The target is a type 1 glutamine amidotransferase domain-containing protein from Aeromicrobium.

Target sequence: MSTLNGTKILVLTSQEGVEKAELEQPLAAIRDAGGTAVHAAPKVEPVQSMVGDTDKDSTFDPDVAIADVQVADYDALVIPGGTVNADHVRADAASVALVTAFVEAKKPVAAICHGPWALVEAAVLPGKTLTSFPSLRTDITNAGGTWVDETVFHCPGNDWDLITSRNPDDLEAFNAKIVEVVGARGPRI

Starting minibinder: VPPSLEERLFAQIDPARLAAAEREMERLVRQGRRSEFRKYFRRIQRKYQLTTDAVFFILLRAATQ

This is the structural model for those sequences.
Amino acid sequence: MSTLNGTKILVLTSQEGVEKAELEQPLAAIRDAGGTAVHAAPKVEPVQSMVGDTDKDSTFDPDVAIADVQVADYDALVIPGGTVNADHVRADAASVALVTAFVEAKKPVAAICHGPWALVEAAVLPGKTLTSFPSLRTDITNAGGTWVDETVFHCPGNDWDLITSRNPDDLEAFNAKIVEVVGARGPRI
Amino acid sequence: VPPSLEERLFAQIDPARLAAAEREMERLVRQGRRSEFRKYFRRIQRKYQLTTDAVFFILLRAATQ
């Protein structure tokens, strides 16, 4: 069955520090559901993954540079965590501009673990309810969001869907919710 | 030679309108913060009636000069 047939979902990382499972599993889940998953990074150069934030693991080859992305070509954005990755993403003006563009296009955004730091930086959280890695609770609250402790949380508020989860143990629920929400919207015209 | 992304995004935009949008976005980004990008995006998109991708490209260029 192809729940995401005809859909295209962008997955955003920096060049290093992504939690391996939080990149690898959403890419696989989107593809297994029949969708096209595209990995964006600042440069089309190898992305260094990590396990448990500290241990380097395999590298991943991104498909597209952020500067070459057209938001109109994508149905949703996914923002993995990894502490170093999420810190680099929120510090990168191009990445924050991309997040802003997806939110302004009213397209679903999914973020896991430390990934919501990008949303804090883009200042898109007033009126949103979300979860995250627990250490982001104060940051999210200070940014105008309402933090909850849930395996996955889907917030439809402010006319854009936000899907969030806490850590790699939540990935099954996270990915299932992405497939559900994006699949229900259908492909862009 | 195929047109670049920039050429495709801007081929159908009045050049004076594009130039004004670019100047205003550059000023906003230079004097502002990443936390204000959403406000700049909305202002430019509405005032100059630009597509999401045109505004994204203009914002990206201004923010990464």

Every structure and binding outcome here comes from computation, not experiment.

## Round 1: position 37

Changing binder phenylalanine 37 to glutamine gives a design predicted to underperform the starting one. The ring, on helix 3, rests against target Ala93, Val96 and Ala97, whereas glutamine only grazes that area. A polar amide probably suits this nonpolar patch poorly.

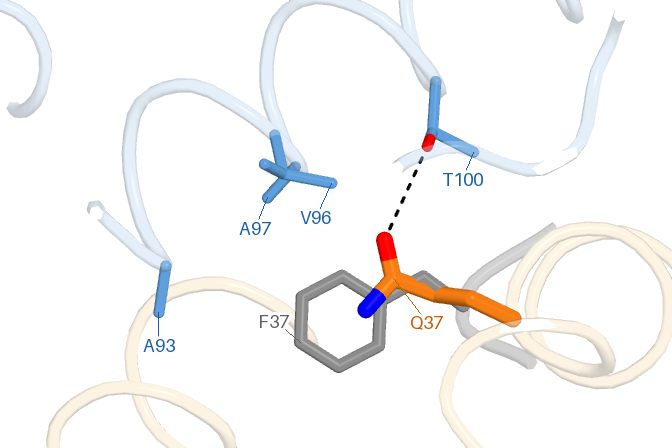
Binder phenylalanine 37 to glutamine near target Ala93, Val96 and Ala97, with the old side chain gray, the new one orange and target residues blue. The close-ups each come from a single predicted structure, whose polar contacts are dashed; some don't hold up in repeat predictions, and the text doesn't count them.

## Round 2: positions 34 and 35

Changing arginine 34 to lysine and serine 35 to arginine is likely neutral for predicted binding. Lysine keeps the packing and the salt bridge to target Glu121, suggesting that either positive side chain serves. Position 35 stays marginal to the interface. Neither change is kept.

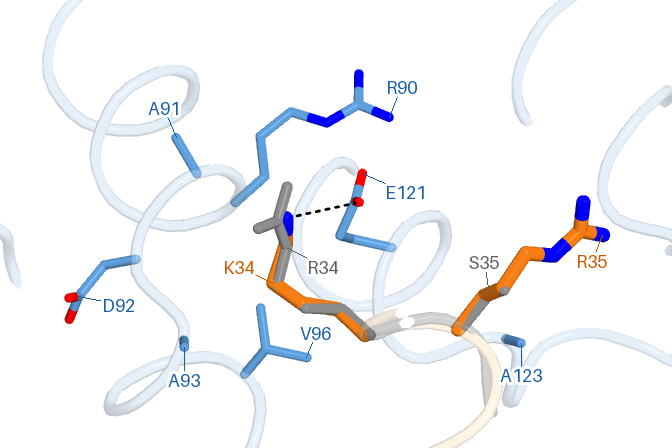
Arginine 34 to lysine and serine 35 to arginine, near target Ala91, Val96 and Glu121.

## Round 3: position 56

With phenylalanine 56 changed to tryptophan, the binder is predicted to be far inferior. On helix 4, either ring meets target Ala97, Leu98 and Ala101. Tryptophan also reaches target Val71 and hydrogen-bonds to the Val69 backbone, but binder Arg38 and Phe41 lose some packing. The larger ring may displace neighboring helix 3.

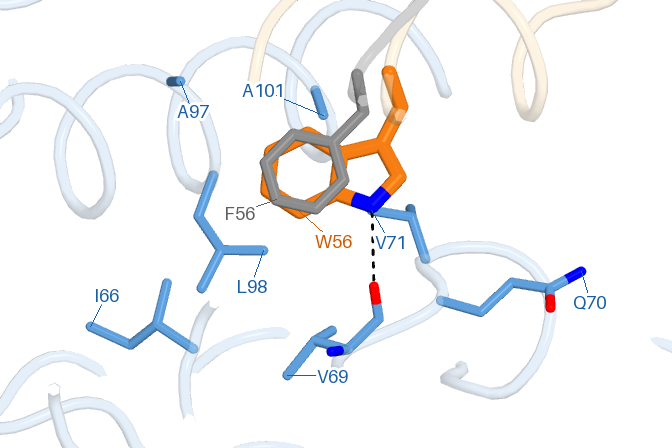
Phenylalanine 56 to tryptophan, near target Val69, Val71, Ala97, Leu98 and Ala101.

## Round 4: position 5

Changing leucine 5 to threonine yields a predicted match for the best design so far. This helix 1 position keeps target Gln70 but loses Asp68. New contacts elsewhere, including binder Phe57 against target Ala67, may compensate. Leucine stays.

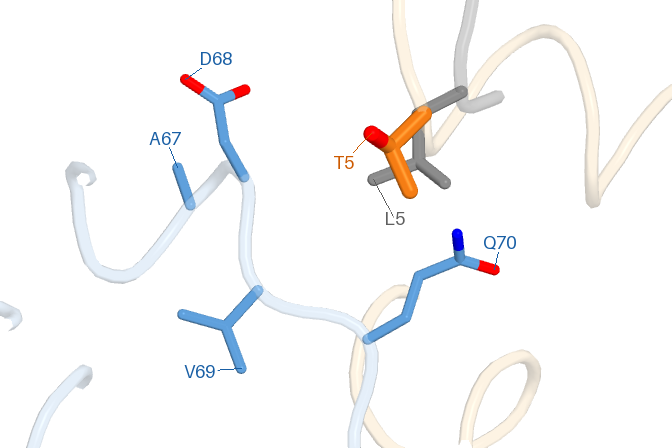
Leucine 5 to threonine, beside target Asp68 and Gln70.

## Round 5: position 37

Changing phenylalanine 37 to tryptophan is expected to benefit binding, and it is carried forward. Tryptophan covers the same target residues, Ala93, Val96 and Ala97, and its broader face plausibly fits their small side chains more fully. Binder Thr52 also gains contact with target Ala101, while binder Arg34 loses target Ala91.

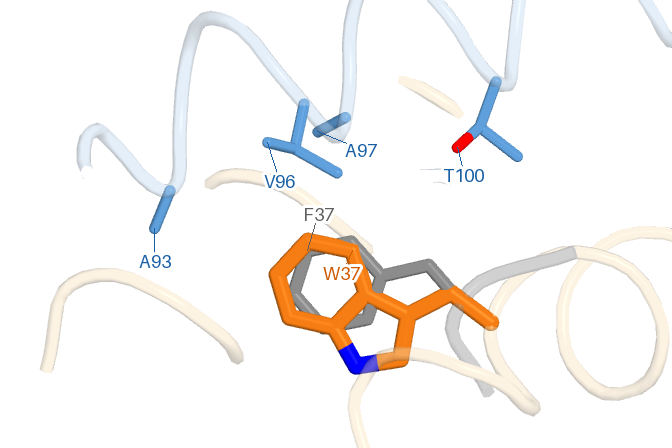
Phenylalanine 37 to tryptophan, near target Ala93, Val96 and Ala97.

## Round 6: position 53

With aspartate 53 changed to glutamate, the modelled binder is far inferior to the best design so far. Aspartate, on helix 4, hydrogen-bonds to the backbone of target loop residues Val71 and Ala72. Glutamate retains the Ala72 bond but loses Val71 altogether. Since the charge is unchanged, the extra length is the likely problem.

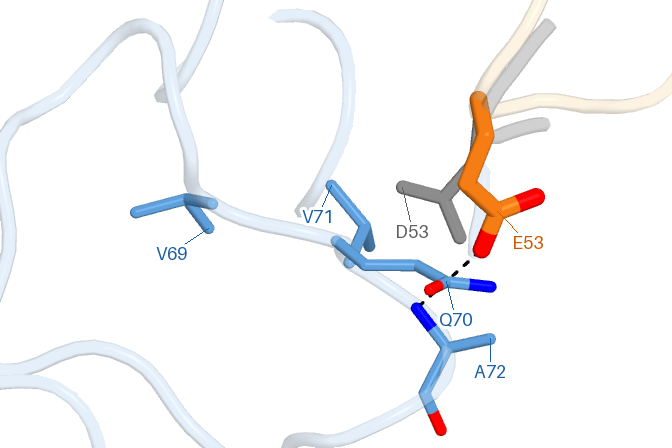
Aspartate 53 to glutamate, beside target Gln70, Val71 and Ala72.

## Round 7: positions 38 and 53

Changing arginine 38 to valine and aspartate 53 to isoleucine leaves the design far behind in predicted binding. These nonpolar side chains cannot reproduce arginine's salt bridge to target Glu104 or aspartate's bonds to the target backbone. The complex cannot be modelled reliably, so its contacts are unknown, and neither change can be blamed alone.

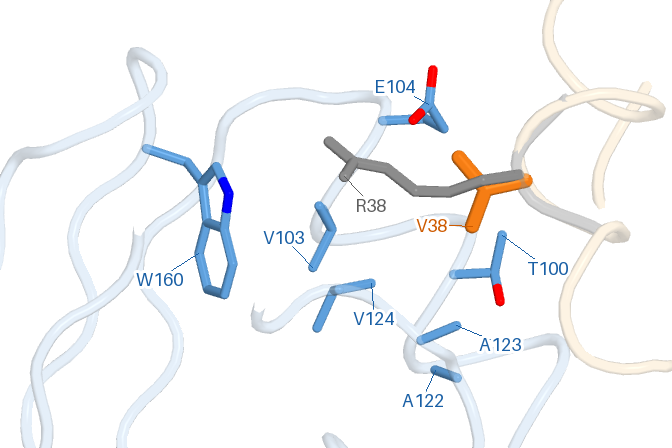
Arginine 38 to valine, with the variant overlaid on the earlier design's pose, near target Thr100, Glu104 and Val124.

## Round 8: position 5

Changing leucine 5 to tyrosine is predicted to be neutral for binding and is not kept. Like threonine, tyrosine holds target Gln70 and gives up Asp68, while binder Phe56 picks up target Val71. The position appears to tolerate quite different sizes.

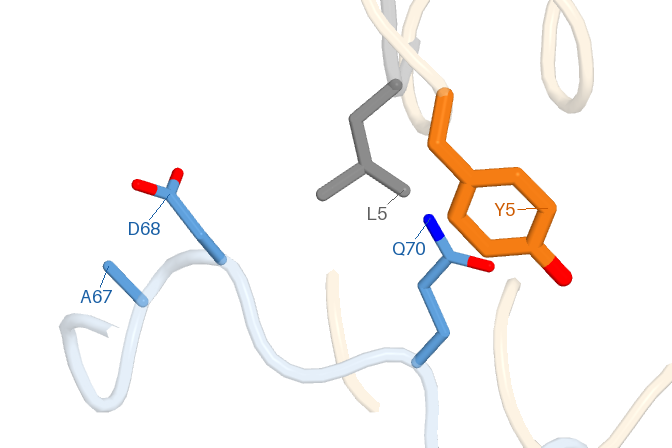
Leucine 5 to tyrosine, beside target Ala67, Asp68 and Gln70.

## Round 9: position 56

With phenylalanine 56 changed to tryptophan, now alongside Trp37, the binder is expected to prove inferior. The ring adds target Ile66, Val71 and the Val69 backbone bond, but binder Thr52 loses target Ala101. In both backgrounds, the added bulk seems to gain local contacts at its neighbors' expense.

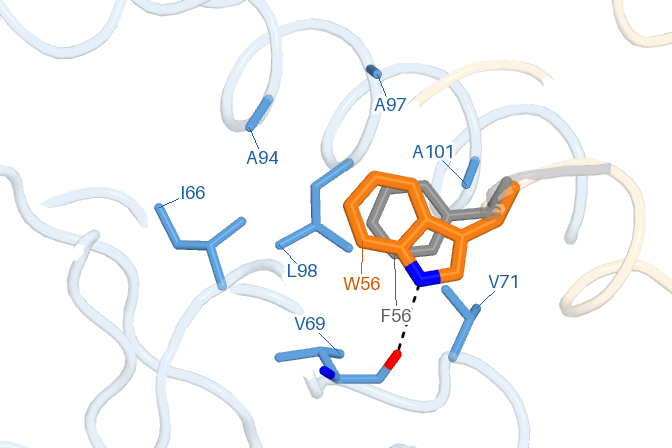
Phenylalanine 56 to tryptophan, near target Ile66, Val69, Val71 and Leu98.

## Round 10: position 42

Changing arginine 42 to alanine matches the best design so far in predicted binding. The salt bridge from this helix 3 position to target Glu104 disappears. It seems dispensable, perhaps because it is exposed to water or because binder Arg38 pairs with the same glutamate. Arginine stays.

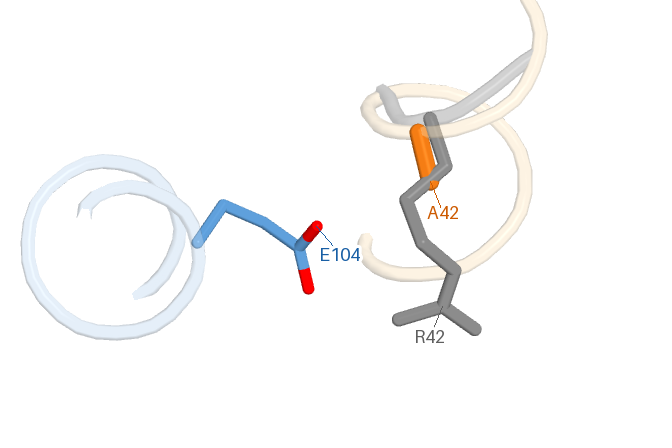
Arginine 42 to alanine, beside target Glu104.

## Round 11: positions 42 and 60

Changing arginine 42 to lysine and leucine 60 to lysine is computed to be detrimental to binding. Lys42 loses the salt bridge to target Glu104. Lys60, on helix 4, still meets target Ala94 but trades packing against Ala67 for a bond to its backbone. Since round 10 tolerates losing the bridge, a charge between these alanines is the likelier cause, though it is not tested alone.

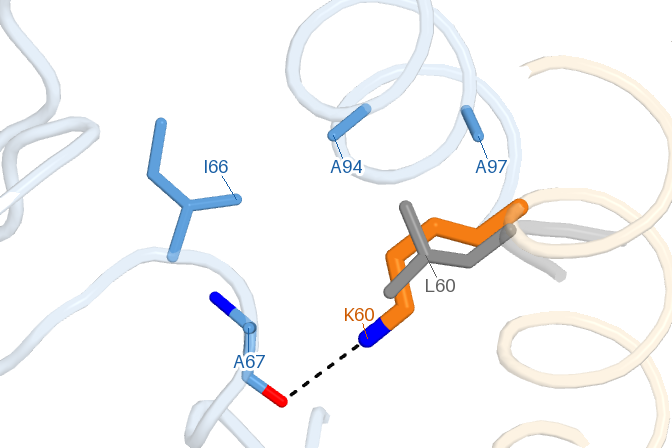
Leucine 60 to lysine, near target Ala67 and Ala94.

## Round 12: position 5

With leucine 5 changed to proline, the binder is predicted to be superior and becomes the best design so far. Proline keeps both target Asp68 and Gln70, unlike threonine or tyrosine, and binder Phe57 now also meets target Gln70. The rigid ring may steady the start of helix 1, where proline is generally well tolerated.

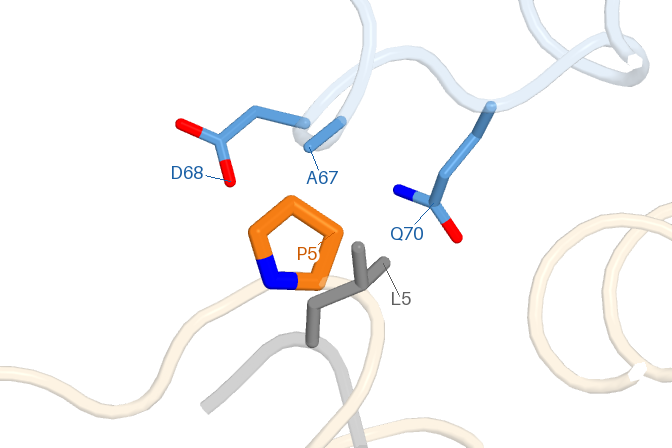
Leucine 5 to proline, beside target Asp68 and Gln70.

## Round 13: positions 9 and 38

Changing leucine 9 to threonine and arginine 38 to alanine is predicted to outperform the best design so far, and both changes are kept. Position 9, previously without a lasting contact, now brushes target Gln70, which gains a hydrogen bond from binder Arg8. Ala38 gives up most of arginine's packing and its salt bridge to target Glu104, but also removes a positive charge near target Lys106. Relieved repulsion or an adjustment of helix 1 could explain the gain; the two changes cannot be separated.

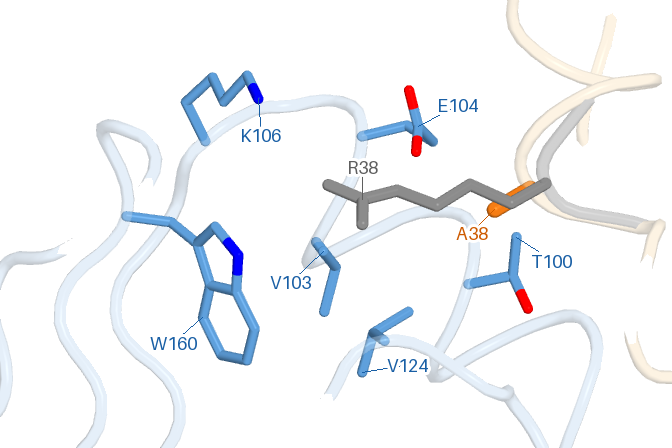
Arginine 38 to alanine, near target Thr100, Glu104, Lys106 and Val124.

## Round 14: positions 38 and 42

Changing alanine 38 to glycine and arginine 42 to glutamate is expected to be neutral for binding. Glycine, like alanine, hardly engages the target. Glu42 replaces the salt bridge with a like charge near target Glu104, again suggesting that this pairing matters little. Neither change is adopted.

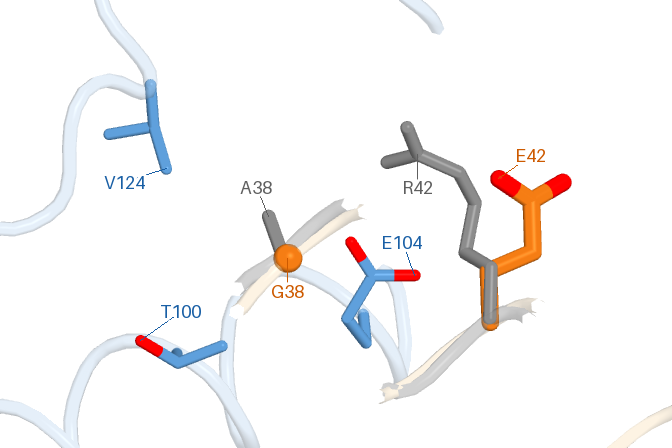
Alanine 38 to glycine and arginine 42 to glutamate, near target Thr100, Glu104 and Val124.

## Round 15: positions 37 and 49

With tryptophan 37 changed to tyrosine and glutamine 49 to arginine, the modelled binder is inferior. Tyrosine only skims target Ala93, Val96 and Ala97, perhaps because its hydroxyl suits them poorly. Binder loop position 49 makes no consistent target contact either way, so suspicion falls on tyrosine, without proof.

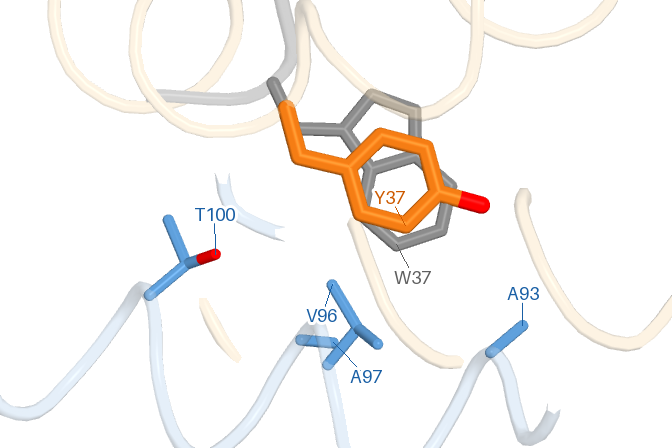
Tryptophan 37 to tyrosine, near target Ala93, Val96 and Ala97.

## Round 16: position 59

Changing leucine 59 to phenylalanine is predicted to underperform the best design so far by a wide margin. This helix 4 position still meets target Ala97, but binder Trp37 loses its own contact there. The two rings may compete for limited room.

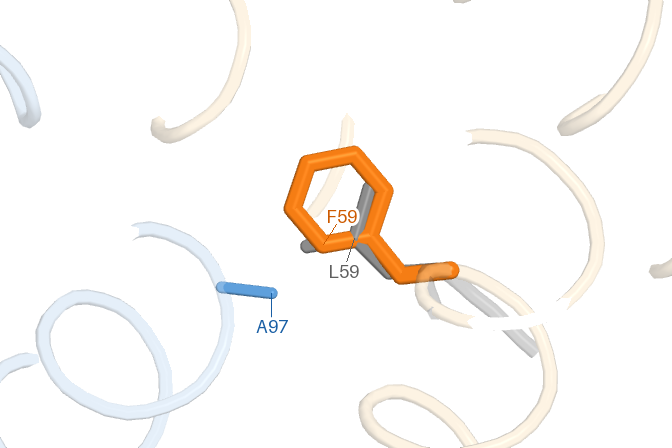
Leucine 59 to phenylalanine, beside target Ala97.

## Round 17: position 8

Changing arginine 8 to isoleucine is likely neutral for computed binding, so arginine stays. Isoleucine loses the hydrogen bond to target Gln70 and forms no lasting replacement. That bond is therefore unlikely to explain the gain in round 13 by itself.

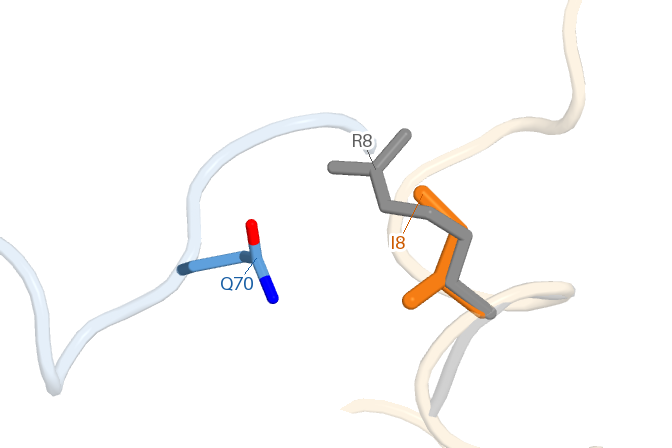
Arginine 8 to isoleucine, beside target Gln70.

## The resulting design

The best design overall carries leucine 5 to proline, leucine 9 to threonine, phenylalanine 37 to tryptophan and arginine 38 to alanine. Its predicted binding is far better than the starting design's, and its interface is modelled with confidence.

Final sequence: VPPSPEERTFAQIDPARLAAAEREMERLVRQGRRSEWAKYFRRIQRKYQLTTDAVFFILLRAATQ

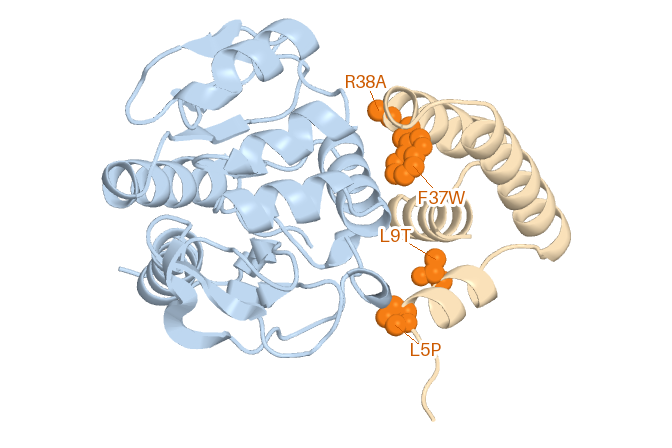
The final complex, with the target pale blue, the binder pale orange and side chains that differ from the start as orange spheres.

The predictions favor closely fitted nonpolar side chains over the target helix from Ala93 to Ala101: tryptophan at binder position 37, phenylalanine at 56, and leucine at 59 and probably 60. They also favor a short aspartate at 53, bonded to the backbone of target Val71 and Ala72, and proline at 5. Binder Thr9 and Ala38 are supported as a pair. Either arginine or lysine at 34 suits target Glu121. Binder Phe41 and Thr52 also make contact but remain untested, while Arg8 and Arg42 appear replaceable.

The predictions disfavor polar groups at 37, a longer side chain at 53, more bulk at 56 or 59, and probably a charge at 60. On this surface they appear to reward fit more than additional hydrogen bonds or salt bridges.